# Substitutions in a minibinder against ribosome hibernation promoting factor

The target was bacterial ribosome hibernation promoting factor, which helps keep idle ribosomes inactive. The site comprised its N-terminal strand, the following loop and the start of a helix.

Target sequence: MKLRIQSINFDATEKLEQHISKKASKLEKFFDEIMNVEVYLKVVKPETAANKQAEIKVSIPNVEFFASKTCDTFEEAADLSLEAIDKQIRKHKEKQAKK

Starting binder, 85 residues: GDEFDGPIDIIRIKAHHDAPKGILRRRVILERRGFTREYIIDLDKKTLEARVFLRGEEAWEKLPKTPKEIIEEAIEDAREQVRAQ

Computed backbone of the complex, before any changes:
């Protein structure tokens, strides 16, 4: 698995990057066909509350999954985005198993 | 061979606030097998020409294959950001 973390308009702390790395690794342990996890972190709408956006794209062979959440913290946004991707992968695998 | 000529475990791309005027600067940090290497990308906002540094020295001509592919992608992302402004 390859992990890409990009902070677009702020300097992400190592603690934030480690949080994301741990969560991405946990997802890969459940779905070993994950090839890439791309995480894009951005502060949106400056001067507003809950403006920490995490966009995550996860690639398996021939399929990509995407989620985007905007929350009070990047950790929460990343957690919710990965949770949404987990559900998408599970649904995809259910469809393949029914064939 | 180079320690980073092979699959990269983690790619971290971060904004850099101390950029010279007219320059978009990015830090690209690569992690592989416990080793870490940091490249600096300077993109001229007017010309969209990029320069790449390792430990303060020009590095483009010496980039190993895998880091070069990653840096090329990061340069194009930065160009798209400048074009959108």
């Amino acid at each position: 698995m390859k992990l890409r973390i990009q902070s677009i308009n702020f300097d992400a702390t190592e603690k934030l990057e480690q949080h994301i790395s741990k969560k991405a690794s946990k997802l890969e342990k459940f779905f070993d066909e994950i090839m890439n996890v791309e995480v894009y972190l951005k502060v949106v709408k400056p001067e507003t509350a809950a403006n920490k956006q995490a966009e995550i794209k996860v690639s398996i062979p021939n399929v990509e999954f995407f989620a985007s959440k905007t929350c009070d913290t990047f950790e929460e946004a990343a957690d919710l985005s990965l949770e949404a991707i987990d559900k998408q992968i599970r649904k995809h695998k259910e469809k393949q198993a029914k064939k | 061979g180079d320690e980073f000529d092979g699959p990269i475990d983690i790619i971290r791309i971060k904004a850099h606030h101390d950029a010279p005027k007219g320059i978009l600067r990015r830090r690209v940090i690569l992690e592989r097998r416990g080793f870490t290497r940091e490249y600096i990308i300077d993109l001229d906002k007017k010309t969209l020409e990029a320069r790449v540094f390792l430990r303060g020295e020009e590095a483009w001509e010496k980039l190993p294959k895998t880091p070069k592919e990653i840096i090329e992608e990061a340069i194009e992302d930065a160009r798209e950001q400048v074009r959108a402004q």

The binder's first strand paired with the target's through backbone hydrogen bonds, flanked by salt bridges to target R4, D11 and E17. All structures and changes in binding described here were computed, and none was checked by experiment.

## Trial 1: positions 17 and 77

Changing H to P at position 17 and D to E at position 77 had a favorable predicted effect on binding. In a binder loop, P17 only grazed target D11, as histidine had. On the binder's first helix, E77 kept the salt bridge to target R4 and added a hydrogen bond to Q6, plausibly through its longer reach. Neither substitution could be credited alone, and both were carried forward.

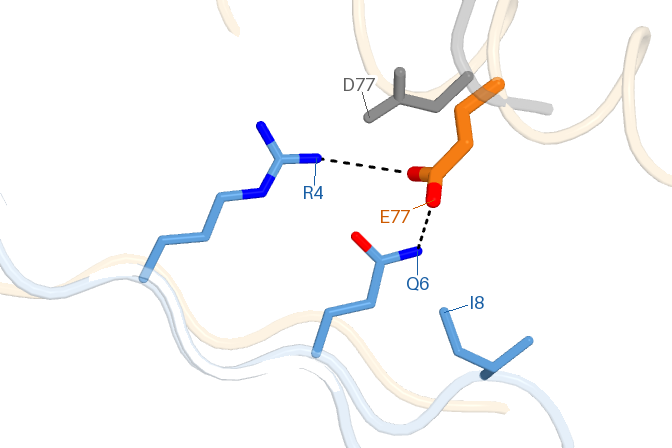
D to E at position 77, with the old side chain gray, the new one orange and target R4, Q6 and I8 blue. Throughout, dashed lines are the polar contacts of just the one model drawn; the description keeps to bonds found in a majority of the models.

## Trial 2: position 12

With R to Q at position 12, the variant was predicted to perform far worse than the best design so far. On the binder's first strand, R12 had lain against target E17 and formed a salt bridge with it. Glutamine is shorter and neutral, and the variant could not be placed reliably on the target, suggesting that the charge pair mattered.

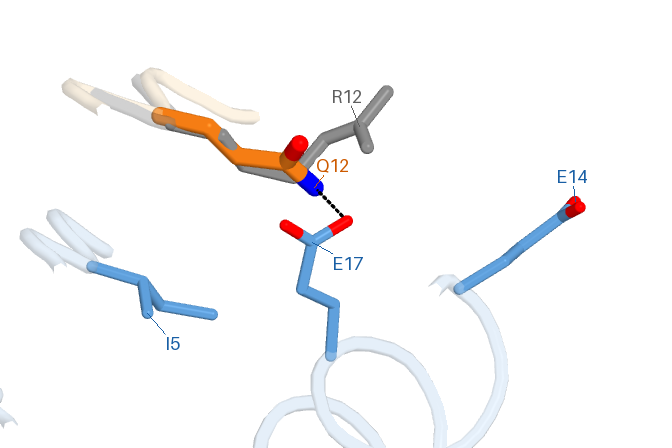
R to Q at position 12, with target I5, E14 and E17.

## Trial 3: position 11

Introducing I to V at position 11 decreased predicted affinity. Valine kept this strand position's backbone bonds to target L3 and I5 and its packing against R4, although binder R27 lost its salt bridge to target D11. With one carbon fewer, valine may have filled the space less well.

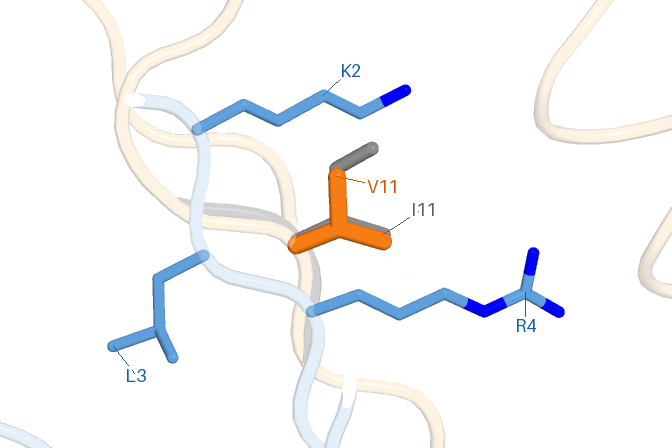
I to V at position 11, with target K2, L3 and R4.

## Trial 4: position 16

With H to L at position 16, computed affinity increased. Histidine in this binder loop had made no lasting contact, whereas leucine brushed target D11. Binder A15 gained packing against target N9, while binder E77 lost its hydrogen bond to Q6. Leucine may have helped by settling the neighboring backbone against the target loop, and it was retained.

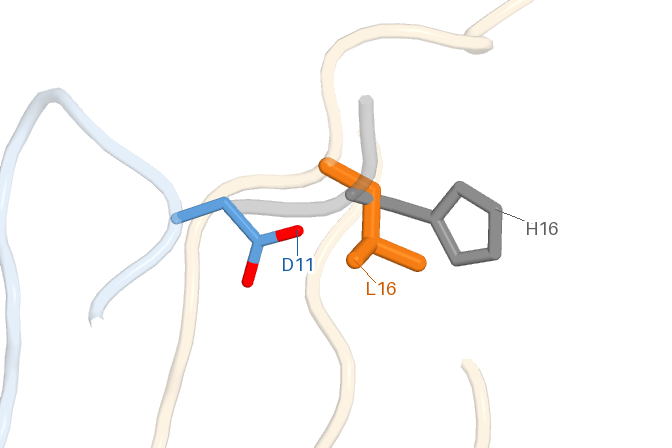
H to L at position 16, with target D11.

## Trial 5: positions 8 and 14

The predicted effect of I to G at position 8 together with K to R at position 14 was strongly unfavorable. Binder I8, in a loop, had only skimmed target K2. Binder K14, on the first strand, had packed against target D11, hydrogen-bonded to the A12 backbone and formed a salt bridge with E17. No dependable complex emerged, and this trial could not separate glycine's flexibility from arginine's bulk as the cause.

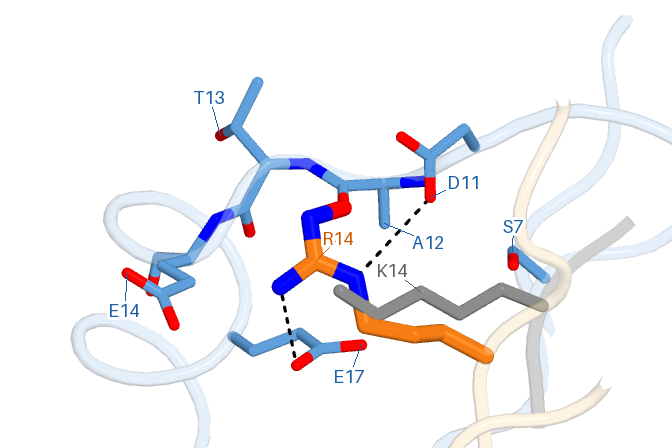
K to R at position 14, with target S7, D11, A12, T13, E14 and E17.

## Trial 6: position 13

The variant with I to N at position 13 performed far worse in prediction than the best design so far. Binder I13 had made backbone bonds to target I5 and S7 and packed against Q6. Asparagine left the binding arrangement uncertain, perhaps because it is polar and favors a strand less than branched isoleucine does.

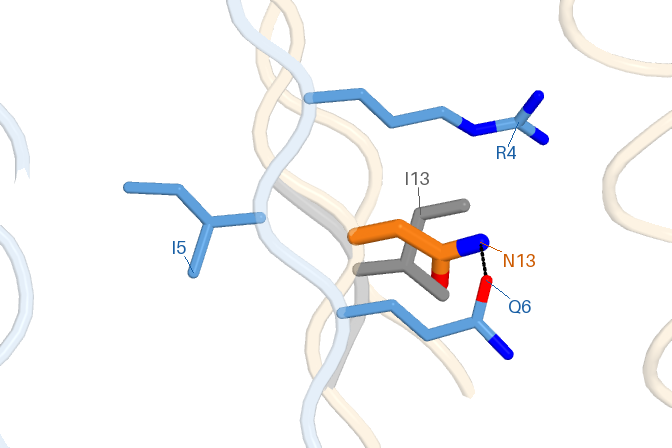
I to N at position 13, with target R4, I5 and Q6.

## Trial 7: position 24

Introducing L to M at position 24 raised predicted affinity. Neither residue, on the binder's second strand, touched the target consistently, so the contacts did not explain the gain. M24 was carried forward.

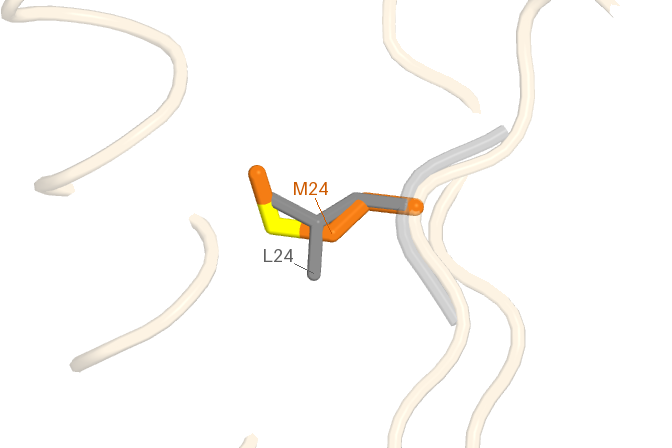
L to M at position 24, with no target residue close enough to be drawn.

## Trial 8: position 14

With K to R at position 14 alone, modelled affinity decreased. Arginine preserved lysine's contacts and added a salt bridge to target D11, against which binder L16 now also packed. However, binder I13 lost a hydrogen bond to target S7. The bulkier tip may have disturbed the strand pairing, outweighing the extra charge pair. The milder loss here suggested that glycine had contributed in trial 5.

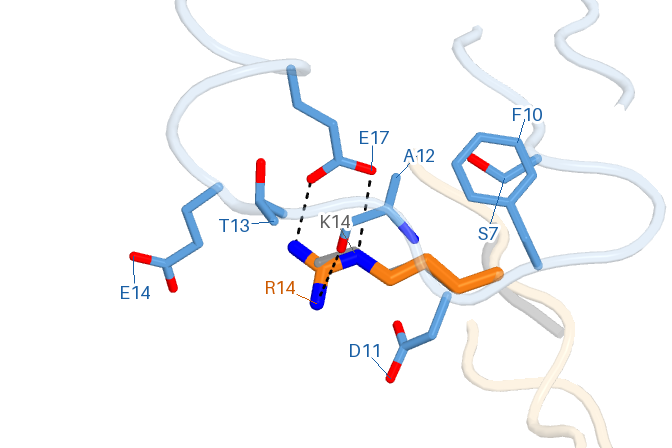
K to R at position 14, with target S7, F10, D11, A12, T13, E14 and E17.

## Trial 9: position 77

Changing E to R at position 77 had a strongly unfavorable computed effect on binding. In the best design so far, this helix glutamate hydrogen-bonded to target Q6, and earlier it had paired with R4. The variant had no reliable placement, plausibly because it set one positive charge near another.

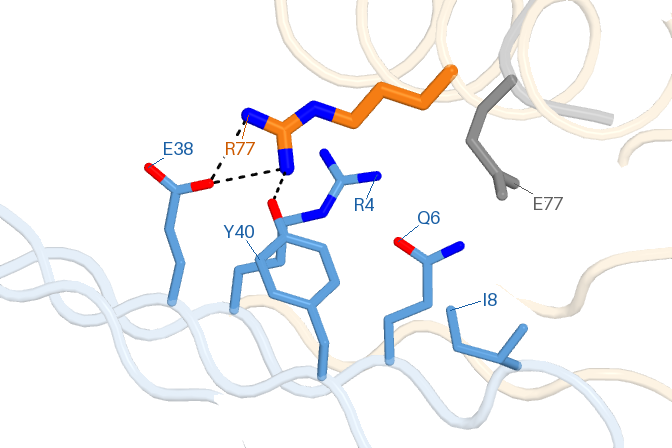
E to R at position 77, with target R4, Q6, I8, E38 and Y40.

## Trial 10: position 12

With R to L at position 12, the variant was expected to fare far worse than the best design so far. Leucine packed against target I5 and E17 but could not form the salt bridge. Binder I10 and K14 lost packing against target L3 and D11, respectively, and binder A15 lost its backbone bond to F10. Hydrophobic contact apparently could not replace the charge.

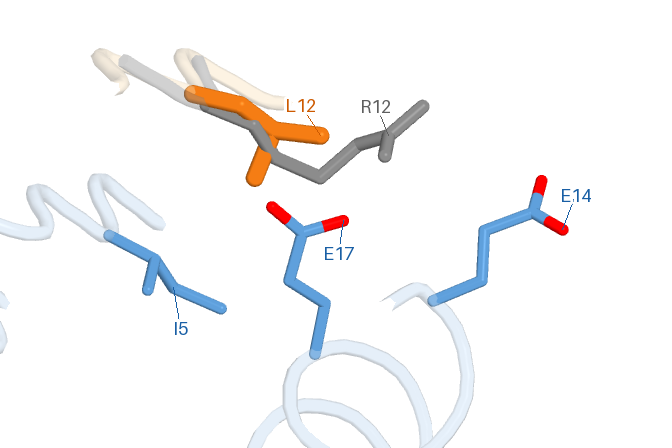
R to L at position 12, with target I5, E14 and E17.

## Trial 11: position 73

Introducing E to D at position 73 left predicted affinity about the same. The shorter aspartate gave up this helix position's salt bridge to target R4 and made no steady contact, suggesting that the bridge contributed little. The best design so far kept E73.

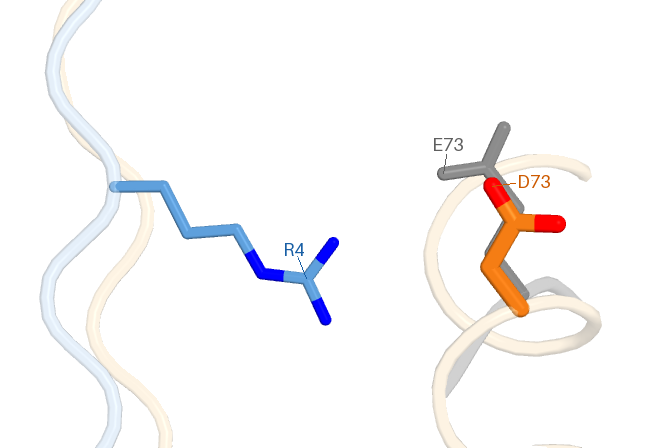
E to D at position 73, with target R4.

## Trial 12: position 10

With I to L at position 10, predicted affinity fell sharply. Binder I10 had packed against target L3 from the first strand, and leucine yielded no convincing complex. The two residues are the same size, so isoleucine's branching next to the backbone probably mattered.

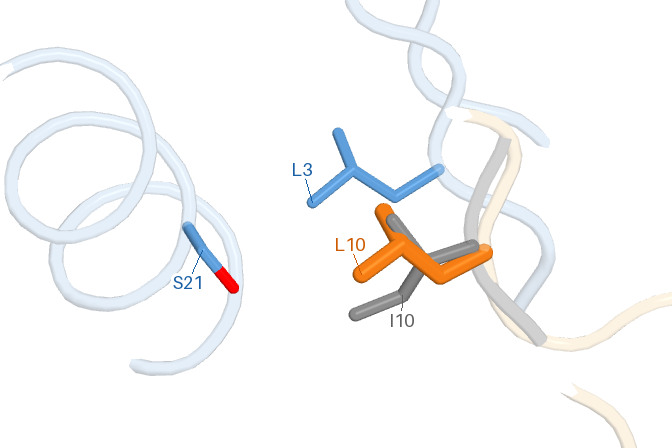
I to L at position 10, with target L3 and S21.

## Trial 13: positions 12 and 16

Combining R to F at position 12 with L to H at position 16 had a strongly unfavorable predicted effect. Phenylalanine packed against target I5 and E17 without a salt bridge, and histidine lost leucine's light touch on D11. Binder K14 shifted its packing from target D11 to A12 and E17, while binder A15 lost contacts with S7 and N9. Both substitutions may have contributed, since one removed the charge and the other undid an earlier gain.

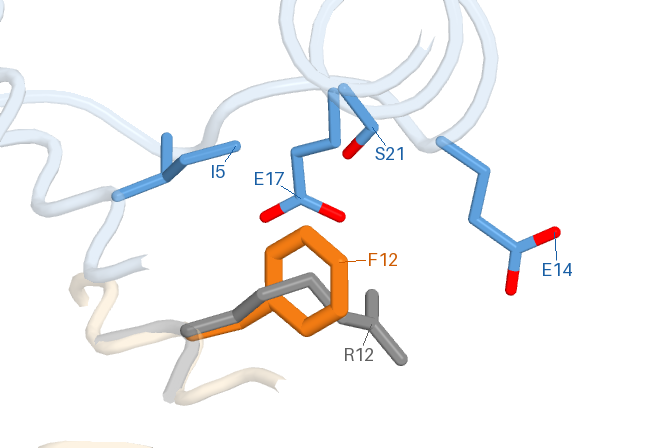
R to F at position 12, with target I5, E14, E17 and S21.

## Trial 14: position 11

The variant with I to L at position 11 was predicted to do far worse than the best design so far. Leucine kept the backbone bonds to target L3 and I5 and the packing against R4, but binder A15 lost its backbone bond to F10. The local contacts did not explain so large a drop, though the altered branching may have shifted the strand.

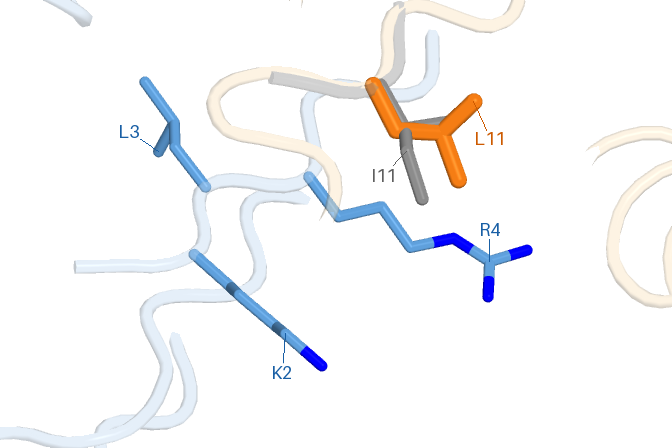
I to L at position 11, with target K2, L3 and R4.

## Trial 15: position 81

Introducing Q to L at position 81 increased computed affinity. Glutamine on the binder's first helix had scarcely reached target I8, whereas leucine packed against it, a natural pairing of hydrophobic side chains. Binder R26 also gained hydrogen bonds to target Q6 and the S7 backbone. L81 was retained.

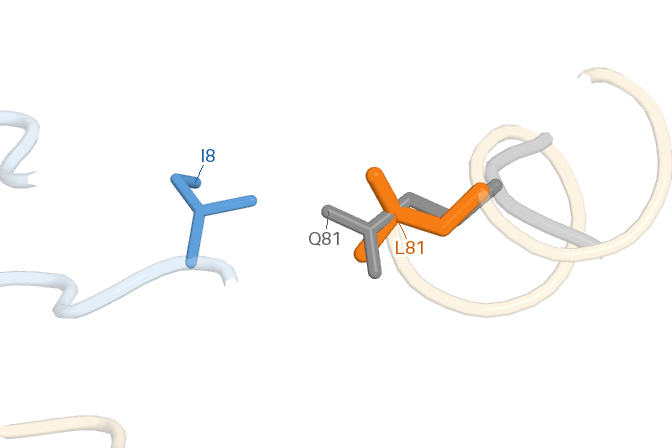
Q to L at position 81, with target I8.

## Trial 16: position 26

With R to H at position 26, modelled affinity dropped steeply. From the binder's second strand, arginine had hydrogen-bonded to target Q6 and the backbone of S7 and I8. Histidine only grazed I8, probably lacking arginine's reach and multiple donors. Binder L16 gained packing against target D11, but binder A15 lost its hold on F10.

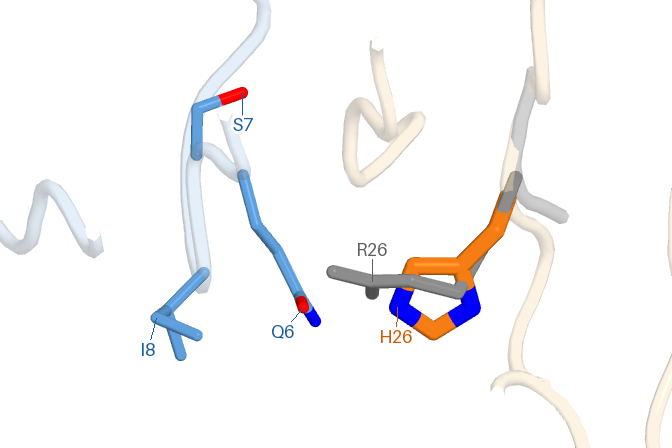
R to H at position 26, with target Q6, S7 and I8.

## Trial 17: position 14

The predicted effect of K to L at position 14 was strongly unfavorable. Leucine could supply neither lysine's hydrogen bond to the target A12 backbone nor its salt bridge to E17, and no trustworthy complex was obtained. Together with the arginine result, this suggested a need for both positive charge and a slender shape.

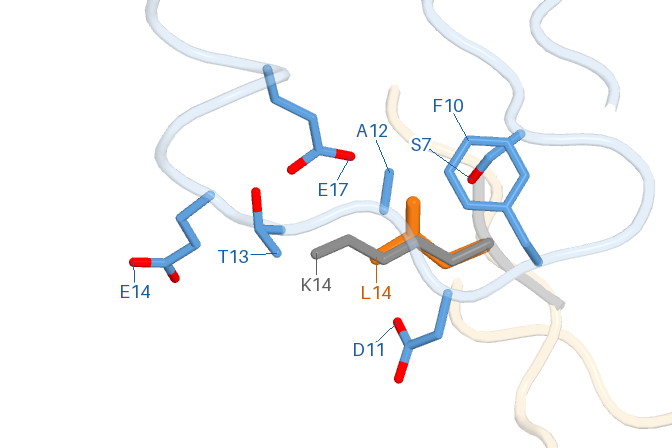
K to L at position 14, with the variant laid onto the earlier design's pose beside target S7, F10, D11, A12, T13, E14 and E17.

## Trial 18: positions 16 and 26

With L to M at position 16 and R to Y at position 26, the variant performed worse in prediction than the best design so far. Methionine lost the slight contact with target D11, and binder K14 stopped packing there. Tyrosine hydrogen-bonded to the target I8 backbone but not to Q6 or S7. The thinner network was a plausible cause, though neither substitution was isolated.

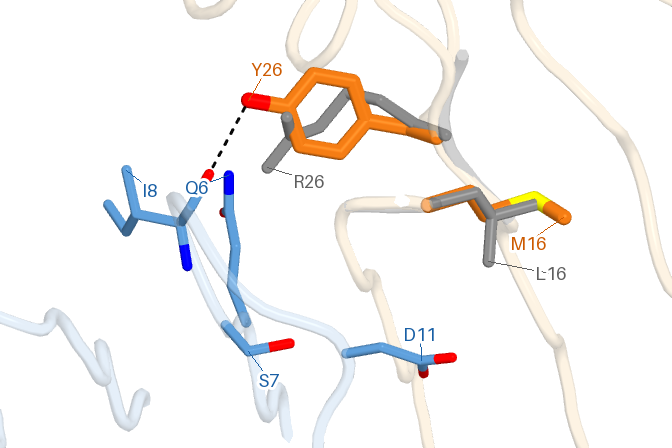
R to Y at position 26 and L to M at position 16, with target Q6, S7, I8 and D11.

## Trial 19: position 11

Introducing I to F at position 11 greatly decreased predicted affinity. Isoleucine had paired with target L3 and I5 and packed against R4, whereas the aromatic variant could not be positioned with confidence. Since valine and leucine also fell short, this position seemed to need both the size and the shape of isoleucine.

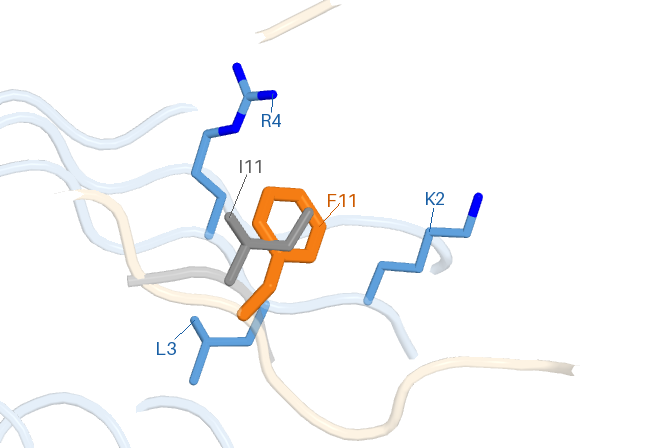
I to F at position 11, with target K2, L3 and R4.

## What the target wants from a binder

The best design overall came from trial 15 and carried L16, P17, M24, E77 and L81. It was predicted to bind far better than the starting binder, with a confidently modelled interface.

Final binder: GDEFDGPIDIIRIKALPDAPKGIMRRRVILERRGFTREYIIDLDKKTLEARVFLRGEEAWEKLPKTPKEIIEEAIEEARELVRAQ

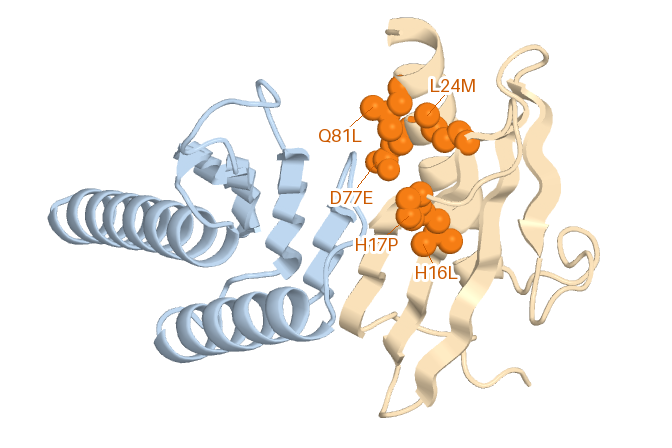
The final complex, with the target pale blue, the binder pale orange and side chains that differ from the start as orange spheres.

The predictions favored a binder strand, positions 9 to 15, paired with the target backbone from L3 to F10. Isoleucine was preferred at binder positions 10, 11 and 13, against target L3, R4 and Q6. Binder R12 and K14 supplied the positive charge facing target E17.

Around this strand, the predictions favored binder R26 for hydrogen bonds to target Q6, S7 and I8, an acidic residue at position 77 near target R4 and Q6, and leucine at position 81 against target I8. Binder L16 and M24 helped with little or no direct contact, and position 73 tolerated a shorter acid.

The substitutions to avoid, by these predictions, were neutral residues at binder positions 12 and 14, arginine at 14 or 77, rings in place of R26, and replacements for the strand's isoleucines, even close relatives.